# Nanobody variants against a Streptomyces europaeiscabiei EndoU domain-containing protein

Target (possibly a single domain of the protein): MIHGDRTGGGHKWPGQPGKTVFPRGWDTDKILDGIADVATSPNSVRTQQTGRAGALYTRNGDPSRWKVEGVVDGVNIRVIYEPATDRIVTGFPYQP

Starting nanobody: QVQLQESGGGLEQPGGSLRLSCATSGVKGGPMRMGWYRQAPGKQRELVATFHLVLPPEYADFVEGRFTISRDNAKNTVYLQMNGLRPEDTAVYYCHALTLNGRTLPFEDYWGQGTQVTVSS

A model of the two together, with the target as the first chain:
């Protein structure tokens, strides 16, 4: 969603098939602001998704990924983050 | 405009304590990383302690359990509790933050102005 995805990566209204969609009133700037807010907020729920607990890299040498979830203006946002490289991979709305 | 404001430095005796504070502003969420670095005259700036949103805190070896980093999310403030101060801890201490500048990558580094800690010999 963030890098190389200036139009919202199929998650901006009206969306693409098979993808969750941000509310119609969310323009690109609002979407990116919400993703950045969730990624950096101390209140977001962070869960390691790949690699051994606490490891920066998987056994294959790929950066471990974390799921970071929060709410912005009533929208549930999931961000995928790699701490080894401080990289936000993507962000999208989700249904809990 | 991300800004960092340090406070809490000063003069102390060996074995004494100080608490450094770093308030952040201009950040919508919060920094991904925050930490403290120090620089003594004629030396390179060196890491003291870091706080990260997903990784455990890290401390330089010279800290030897004497310093503790913590964060008050309600005040957007990070602290460095410094106990057991020694003359070799004398340095300018800088707050550091790594966060997003607006909505685009990459993360950027921000630094405070520094606060002087002096421990008498």
């Amino acid at each position: 969603m963030i890098h190389g995805d200036r139009t919202g990566g199929g998650h901006k209204w009206p969306g693409q098939p098979g993808k969750t969609v941000f509310p119609r009133g969310w323009d690109t700037d609002k979407i990116l602001d919400g993703i950045a807010d969730v990624a950096t907020s101390p209140n977001s729920v962070r869960t390691q998704q790949t690699g051994r607990a606490g490891a920066l890299y998987t056994r294959n040498g790929d950066p471990s990924r974390w799921k970071v979830e929060g709410v912005v203006d009533g929208v549930n946002i999931r961000v995928i983050y790699e701490p080894a490289t401080d990289r936000i991979v993507t962000g999208f709305p989700y249904q809990p | 405009q991300v800004q960092l404001q340090e406070s809490g430095g000063g003069l102390e005796q060996p074995g004494g304590s100080l608490r450094l504070s770093c308030a952040t502003s201009g950040v919508k969420g919060g920094p991904m990383r925050m930490g403290w670095y120090r620089q003594a005259p004629g030396k390179q700036r060196e890491l003291v302690a870091t706080f990260h949103l997903v990784l455990p805190p890290e401390y330089a070896d010279f800290v030897e359990g004497r310093f503790t980093i913590s964060r008050d999310n309600a005040k957007n403030t990070v602290y460095l509790q410094m106990n057991g101060l020694r003359p070799e801890d004398t340095a300018v201490y800088y707050c550091h933050a790594l966060t997003l500048n607006g909505r685009t990558l990459p993360f950027e580094d921000y630094w405070g102005q520094g606060t002087q800690v002096t421990v008498s010999s």

The site combined the target's helical stretch from Leu32 to Thr40 with a neighboring surface formed by Arg46, Trp66, Tyr81, Pro83, Asp86 and Ile88. All three binder CDRs reached it. Every structure and binding effect described here was computed rather than measured. Numbering is sequential along each chain, with no antibody scheme applied.

## Glutamate 58 to lysine

Glutamate 58 to lysine yielded a binder predicted to be equivalent to the starting design, the current lead. Neither residue at this CDR2 position held a steady target contact, probably making the charge reversal immaterial.

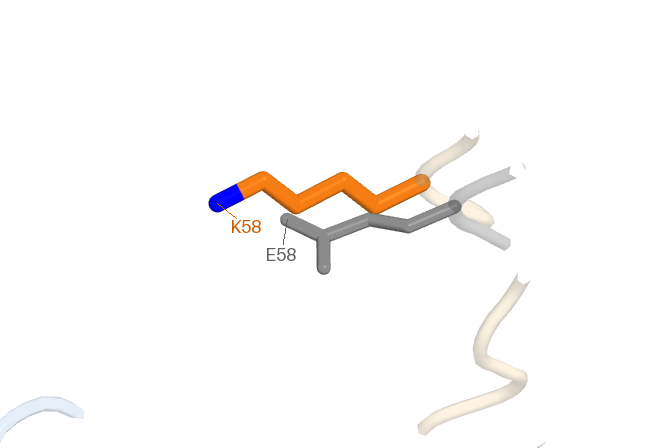
Glutamate 58 to lysine, with the old side chain gray, the new one orange, and no target residues (otherwise blue) near enough to draw. Each close-up shows one of several predicted models, with close polar atoms joined by dashes; some don't hold up in repeat predictions, and the text doesn't count them.

## Leucine 55 to lysine

Leucine 55 to lysine shifted predicted binding very unfavorably. The CDR2 leucine had rested against the target's Leu56 and Pro83, and the variant could not be placed reliably. That nonpolar patch presumably offered nothing to offset a charge.

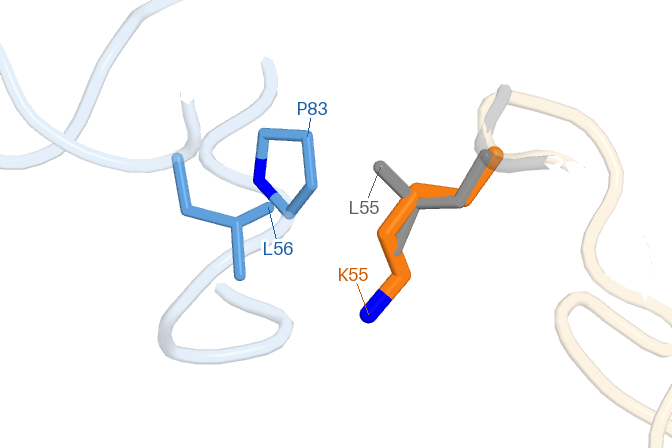
Leucine 55 to lysine, with target Leu56 and Pro83.

## Glycine 29 to asparagine

Against the current lead, the glycine 29 to asparagine variant roughly tied on predicted affinity. Where the CDR1 glycine had only grazed the target, asparagine hydrogen-bonded to its Asp37 and Thr40. Binder Gly30 and Leu100 lost contacts with Thr40, possibly cancelling the gain.

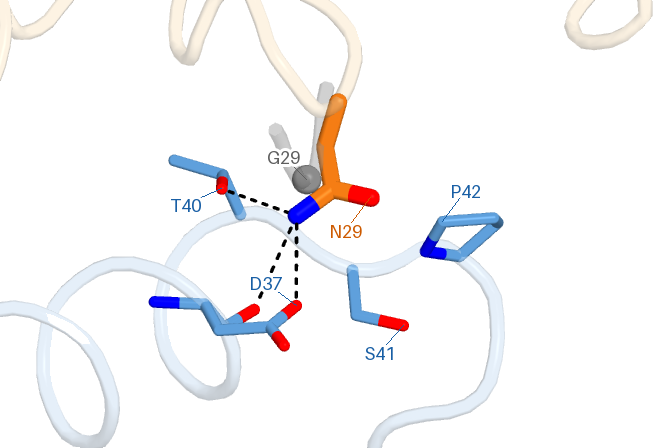
Glycine 29 to asparagine, with target Asp37, Thr40, Ser41 and Pro42.

## Glycine 30 to serine and arginine 33 to threonine

Glycine 30 to serine with arginine 33 to threonine yielded a much looser predicted binder, with no dependable placement. In CDR1, Gly30 had hydrogen-bonded to target Thr40, while Arg33 had bonded to the target's Pro83 backbone and formed a salt bridge with its Asp86. Losing that bridge was a plausible cause, but neither mutation was tested alone.

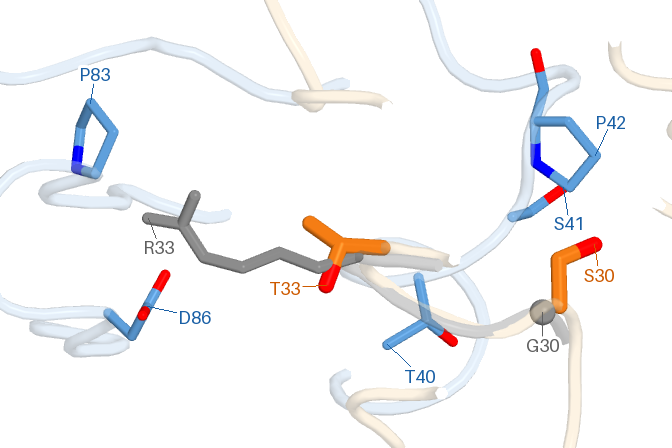
Glycine 30 to serine and arginine 33 to threonine, laid onto the earlier design's pose, with target Thr40, Pro42, Pro83 and Asp86.

## Leucine 53 to serine and phenylalanine 107 to arginine

Leucine 53 to serine with phenylalanine 107 to arginine shifted predicted binding unfavorably and left the binding mode uncertain. Leu53 in CDR2 had covered target Thr40 and Arg46, and Phe107 in CDR3 had lain against target Tyr81, Asp86 and Ile88. Either polar replacement could have cost hydrophobic packing.

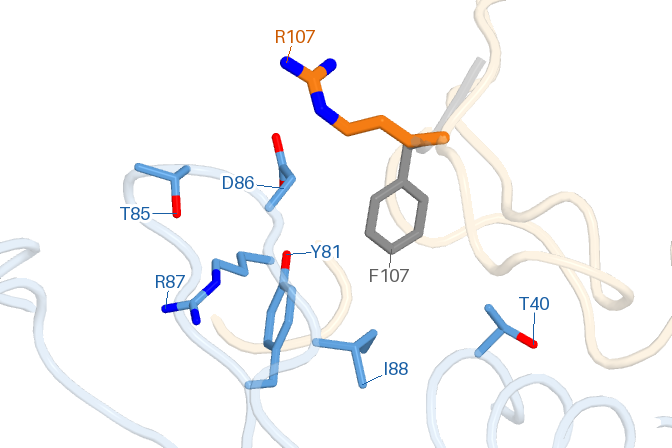
Phenylalanine 107 to arginine, with target Tyr81, Asp86, Arg87 and Ile88.

## Glycine 30 to tyrosine

The glycine 30 to tyrosine variant about tied on predicted affinity. Tyrosine kept the backbone-to-backbone hydrogen bond with target Thr40 and added packing against target Pro42, while binder His52 lost its hold on target Tyr81. The position evidently had room for a ring.

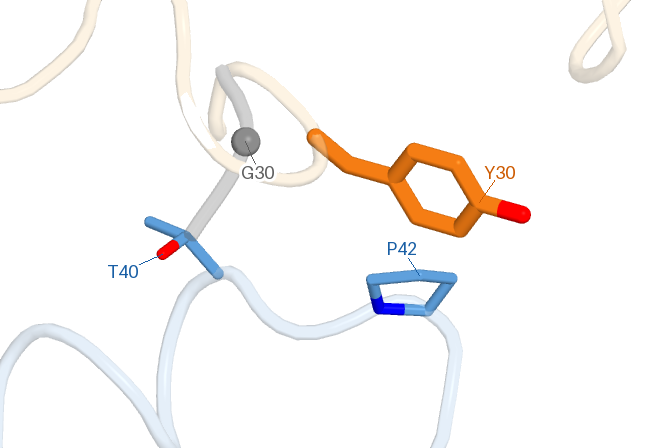
Glycine 30 to tyrosine, with target Thr40 and Pro42.

## Arginine 103 to tyrosine

Arginine 103 to tyrosine yielded a looser predicted binder. The CDR3 arginine had lain along target Asp29 and Leu32 and formed a salt bridge with Asp33, whereas tyrosine merely leaned on Asp33. A positive charge probably suited this acidic stretch better.

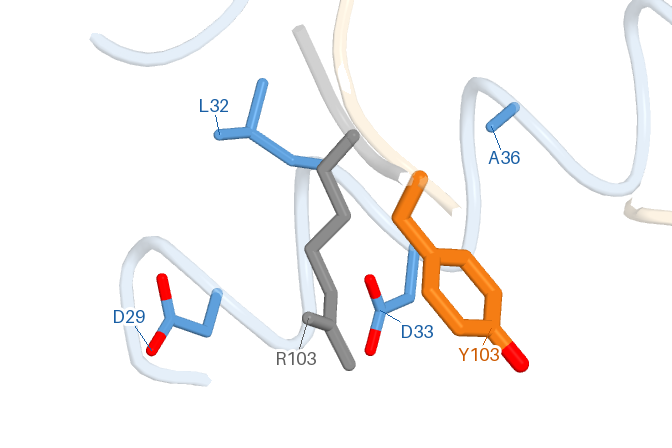
Arginine 103 to tyrosine, with target Asp29, Leu32, Asp33 and Ala36.

## Leucine 100 to proline

Leucine 100 to proline left predicted binding about where it was. This CDR3 position kept target Thr40 and Ile88 but lost Ala36. Binder Arg103 lost its bridge to target Asp33, while binder Leu105 gained packing against target Leu32 and Ile35, perhaps compensating.

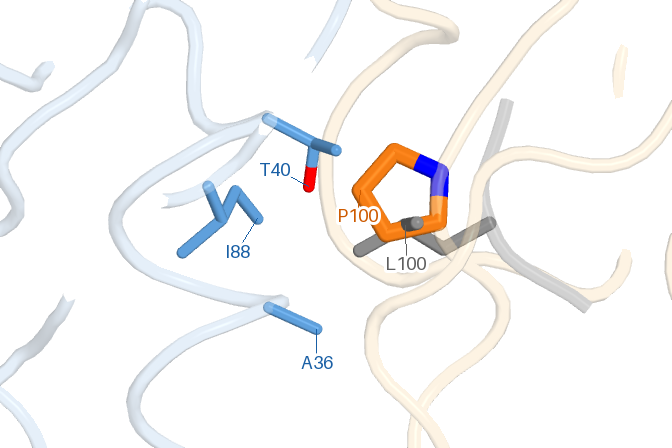
Leucine 100 to proline, with target Ala36, Thr40 and Ile88.

## Methionine 32 to threonine

The methionine 32 to threonine variant lost on predicted affinity. The CDR1 methionine had reached target Tyr81, but threonine met target Thr40 instead, a contact that binder Leu53 gave up. Threonine was probably too short to reach the aromatic ring.

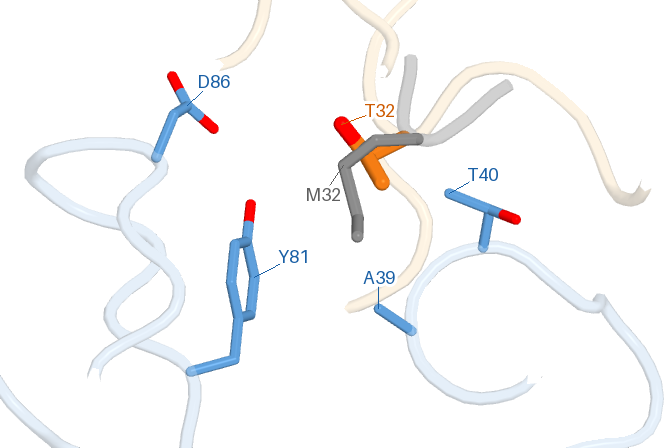
Methionine 32 to threonine, with target Ala39, Thr40, Tyr81 and Asp86.

## Methionine 34 to glutamate and glycine 102 to histidine

Methionine 34 to glutamate with glycine 102 to histidine yielded a tighter predicted binder, which became the current lead. Position 34 in CDR1 had no steady target contact before or after. In CDR3, Gly102 had only brushed target Ala36, whereas histidine settled against it and hydrogen-bonded to target Asp33 and Asp37. Binder Leu105 also gained packing along that helix, although Arg103 lost its bridge to Asp33. The contacts pointed to histidine, but no variant separated the mutations.

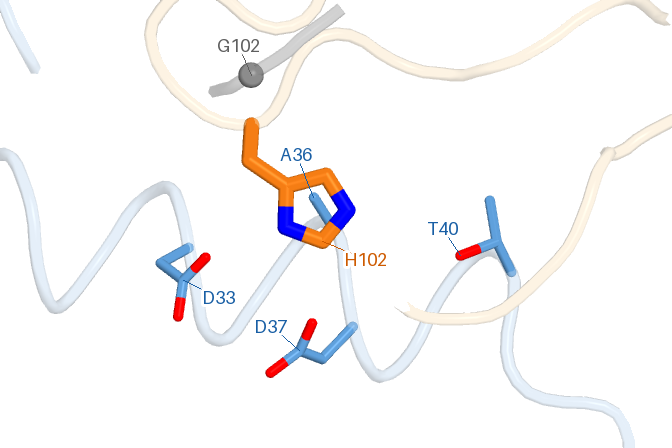
Glycine 102 to histidine, with target Asp33, Ala36, Asp37 and Thr40.

## Leucine 53 to phenylalanine and leucine 100 to histidine

Leucine 53 to phenylalanine with leucine 100 to histidine shifted predicted binding very unfavorably, and no trustworthy complex emerged. Leu53 had contacted target Thr40 and Arg46, and Leu100 had sat among target Ala36, Thr40 and Ile88. Either ring may have crowded its site, and histidine also brought polarity to a largely nonpolar surface.

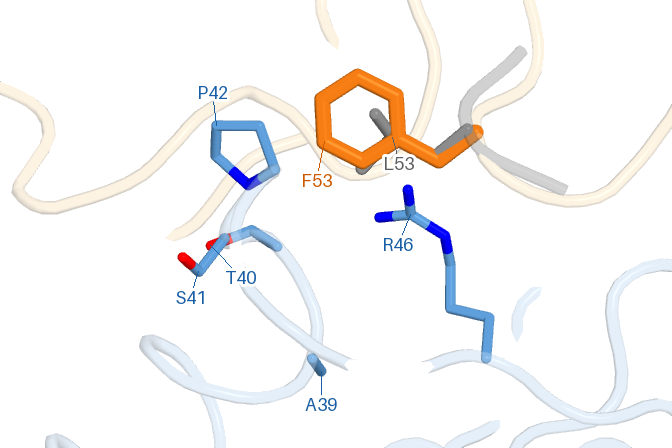
Leucine 53 to phenylalanine, with target Ala39, Thr40, Pro42 and Arg46.

## Leucine 100 to isoleucine

The leucine 100 to isoleucine variant won on predicted affinity and became the current lead. Both side chains touched target Ala36, Thr40 and Ile88, so the contacts did not explain the gain. Isoleucine's branching nearer the backbone may have fitted more snugly.

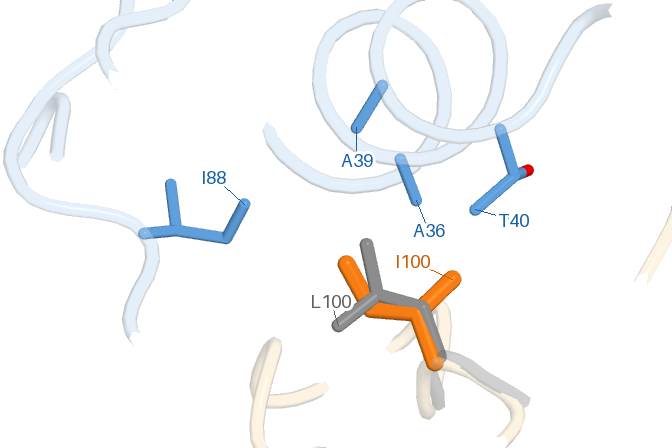
Leucine 100 to isoleucine, with target Ala36, Ala39, Thr40 and Ile88.

## Valine 54 to phenylalanine and isoleucine 100 to proline

Valine 54 to phenylalanine with isoleucine 100 to proline yielded a binder predicted to roughly match the current lead. In CDR2, phenylalanine retained valine's contacts with target Arg46, Trp66 and Tyr81, and traded Pro83 for Val68. Proline kept isoleucine's partners. Both replacements were nonpolar and seemed tolerated, though opposing effects could have cancelled.

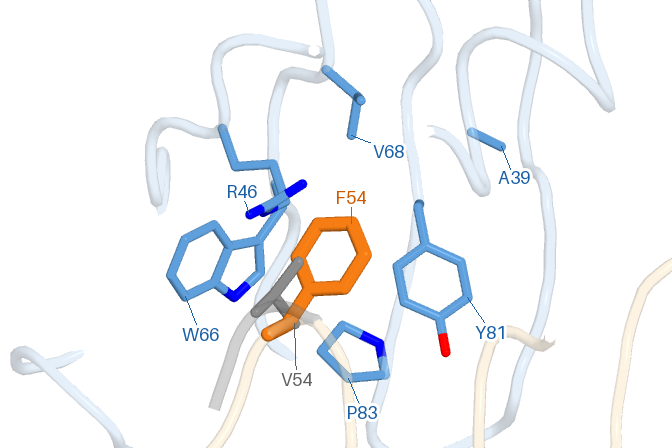
Valine 54 to phenylalanine, with target Arg46, Trp66, Val68, Tyr81 and Pro83.

## Leucine 53 to serine and arginine 103 to glutamate

Leucine 53 to serine with arginine 103 to glutamate shifted predicted binding unfavorably. Serine gave up leucine's packing against target Thr40 and Arg46. Arg103 had by then been paired with target Asp29, and glutamate lost that salt bridge while bringing a like charge near the acidic stretch. Either mutation could have been responsible.

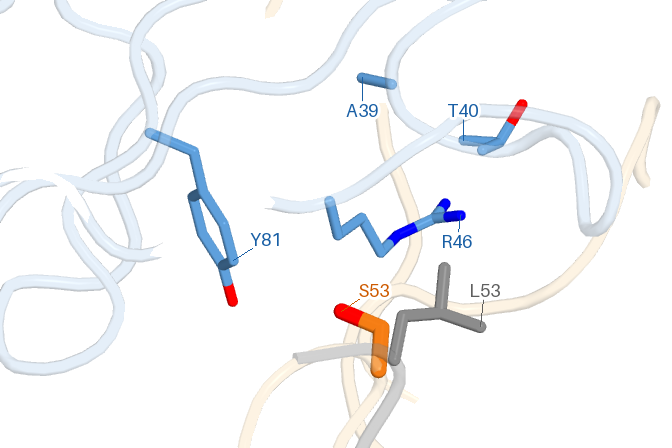
Leucine 53 to serine, with target Ala39, Thr40, Arg46 and Tyr81.

## Proline 106 to glutamate

The proline 106 to glutamate variant won on predicted affinity and became the current lead. The CDR3 proline had made no steady target contact, and glutamate only skimmed target Arg6. Binder His102 gained a backbone hydrogen bond with target Asp33, while binder His52 let go of target Tyr81. Longer-range attraction to Arg6 or a freer loop may have helped.

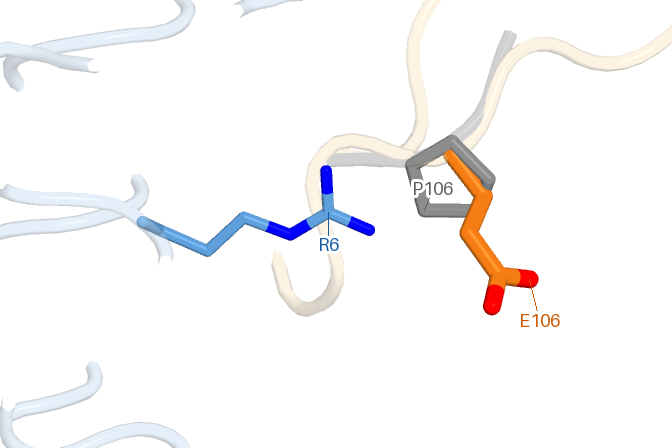
Proline 106 to glutamate, with target Arg6.

## Glutamate 106 to aspartate

Glutamate 106 to aspartate yielded a binder predicted to be about equivalent to the current lead. Aspartate turned the glancing contact with target Arg6 into a salt bridge, suggesting that close pairing added little once an acid was present.

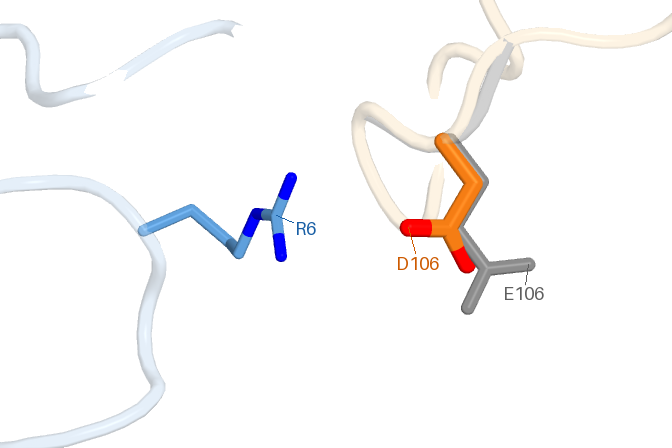
Glutamate 106 to aspartate, with target Arg6.

## Histidine 102 to glutamine

Histidine 102 to glutamine left predicted binding essentially where it was. Glutamine preserved the hydrogen bonds to target Asp33 and Asp37 and the packing against Ala36. Hydrogen bonding therefore seemed more important than the ring itself.

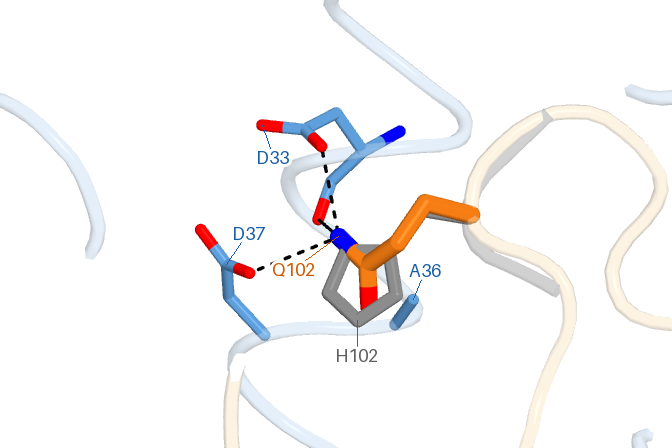
Histidine 102 to glutamine, with target Asp33, Ala36 and Asp37.

## Glycine 29 to alanine

The glycine 29 to alanine variant roughly tied on predicted affinity. Alanine nestled against target Thr40, which glycine had only grazed, and against Ser41. Binder His52 regained target Tyr81, but His102 lost its backbone bond to target Asp33. As with asparagine, contacts were apparently traded without net benefit.

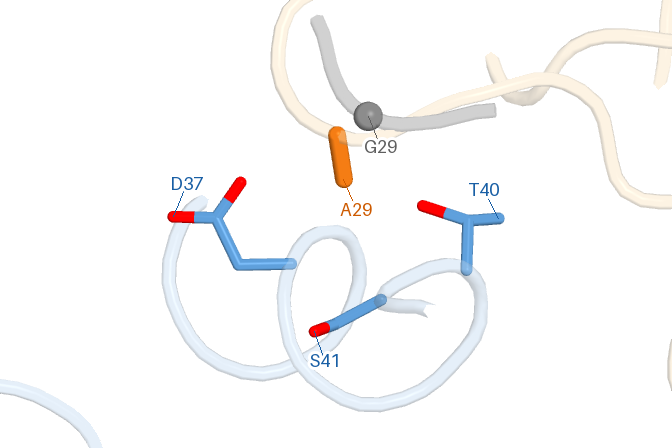
Glycine 29 to alanine, with target Asp37, Thr40 and Ser41.

## Final design

The best design carried methionine 34 to glutamate, leucine 100 to isoleucine, glycine 102 to histidine and proline 106 to glutamate. It was predicted to bind far better than the starting nanobody, with a confidently modelled interface.

Final sequence: QVQLQESGGGLEQPGGSLRLSCATSGVKGGPMREGWYRQAPGKQRELVATFHLVLPPEYADFVEGRFTISRDNAKNTVYLQMNGLRPEDTAVYYCHALTINHRTLEFEDYWGQGTQVTVSS

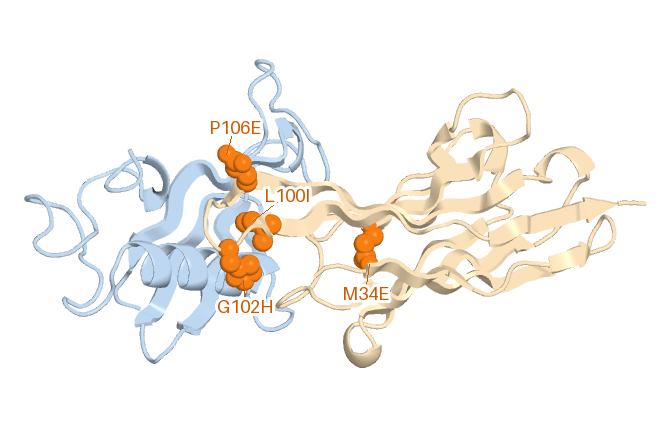
The final complex, with the target pale blue, the binder pale orange, and side chains differing from the start as orange spheres.

## What the target wanted from a binder

The predictions favored a nonpolar core. Binder Met32, Val54 and Phe107 gathered around target Tyr81, Leu53 lay against target Arg46, and Leu55 covered target Leu56. Ile100, preferred over leucine, met target Ala36 and Ile88, while Leu105 lined the target helix.

Around that core, they favored charged and polar partners. A hydrogen-bonding histidine or glutamine at binder position 102 suited target Asp33 and Asp37, and either acid suited position 106 near target Arg6. Binder Lys28, Arg33 and Arg103 supplied positive charge toward the target's aspartates, although Lys28 was never varied. The substitutions tried alone at binder positions 29, 30 and 58 made little difference.

The predictions argued against lysine at binder position 55, threonine at 32 and tyrosine at 103. Less certainly, because these mutations came only in pairs, they argued against replacing Arg33, Leu53 or Phe107, or placing histidine at 100 or glutamate at 103.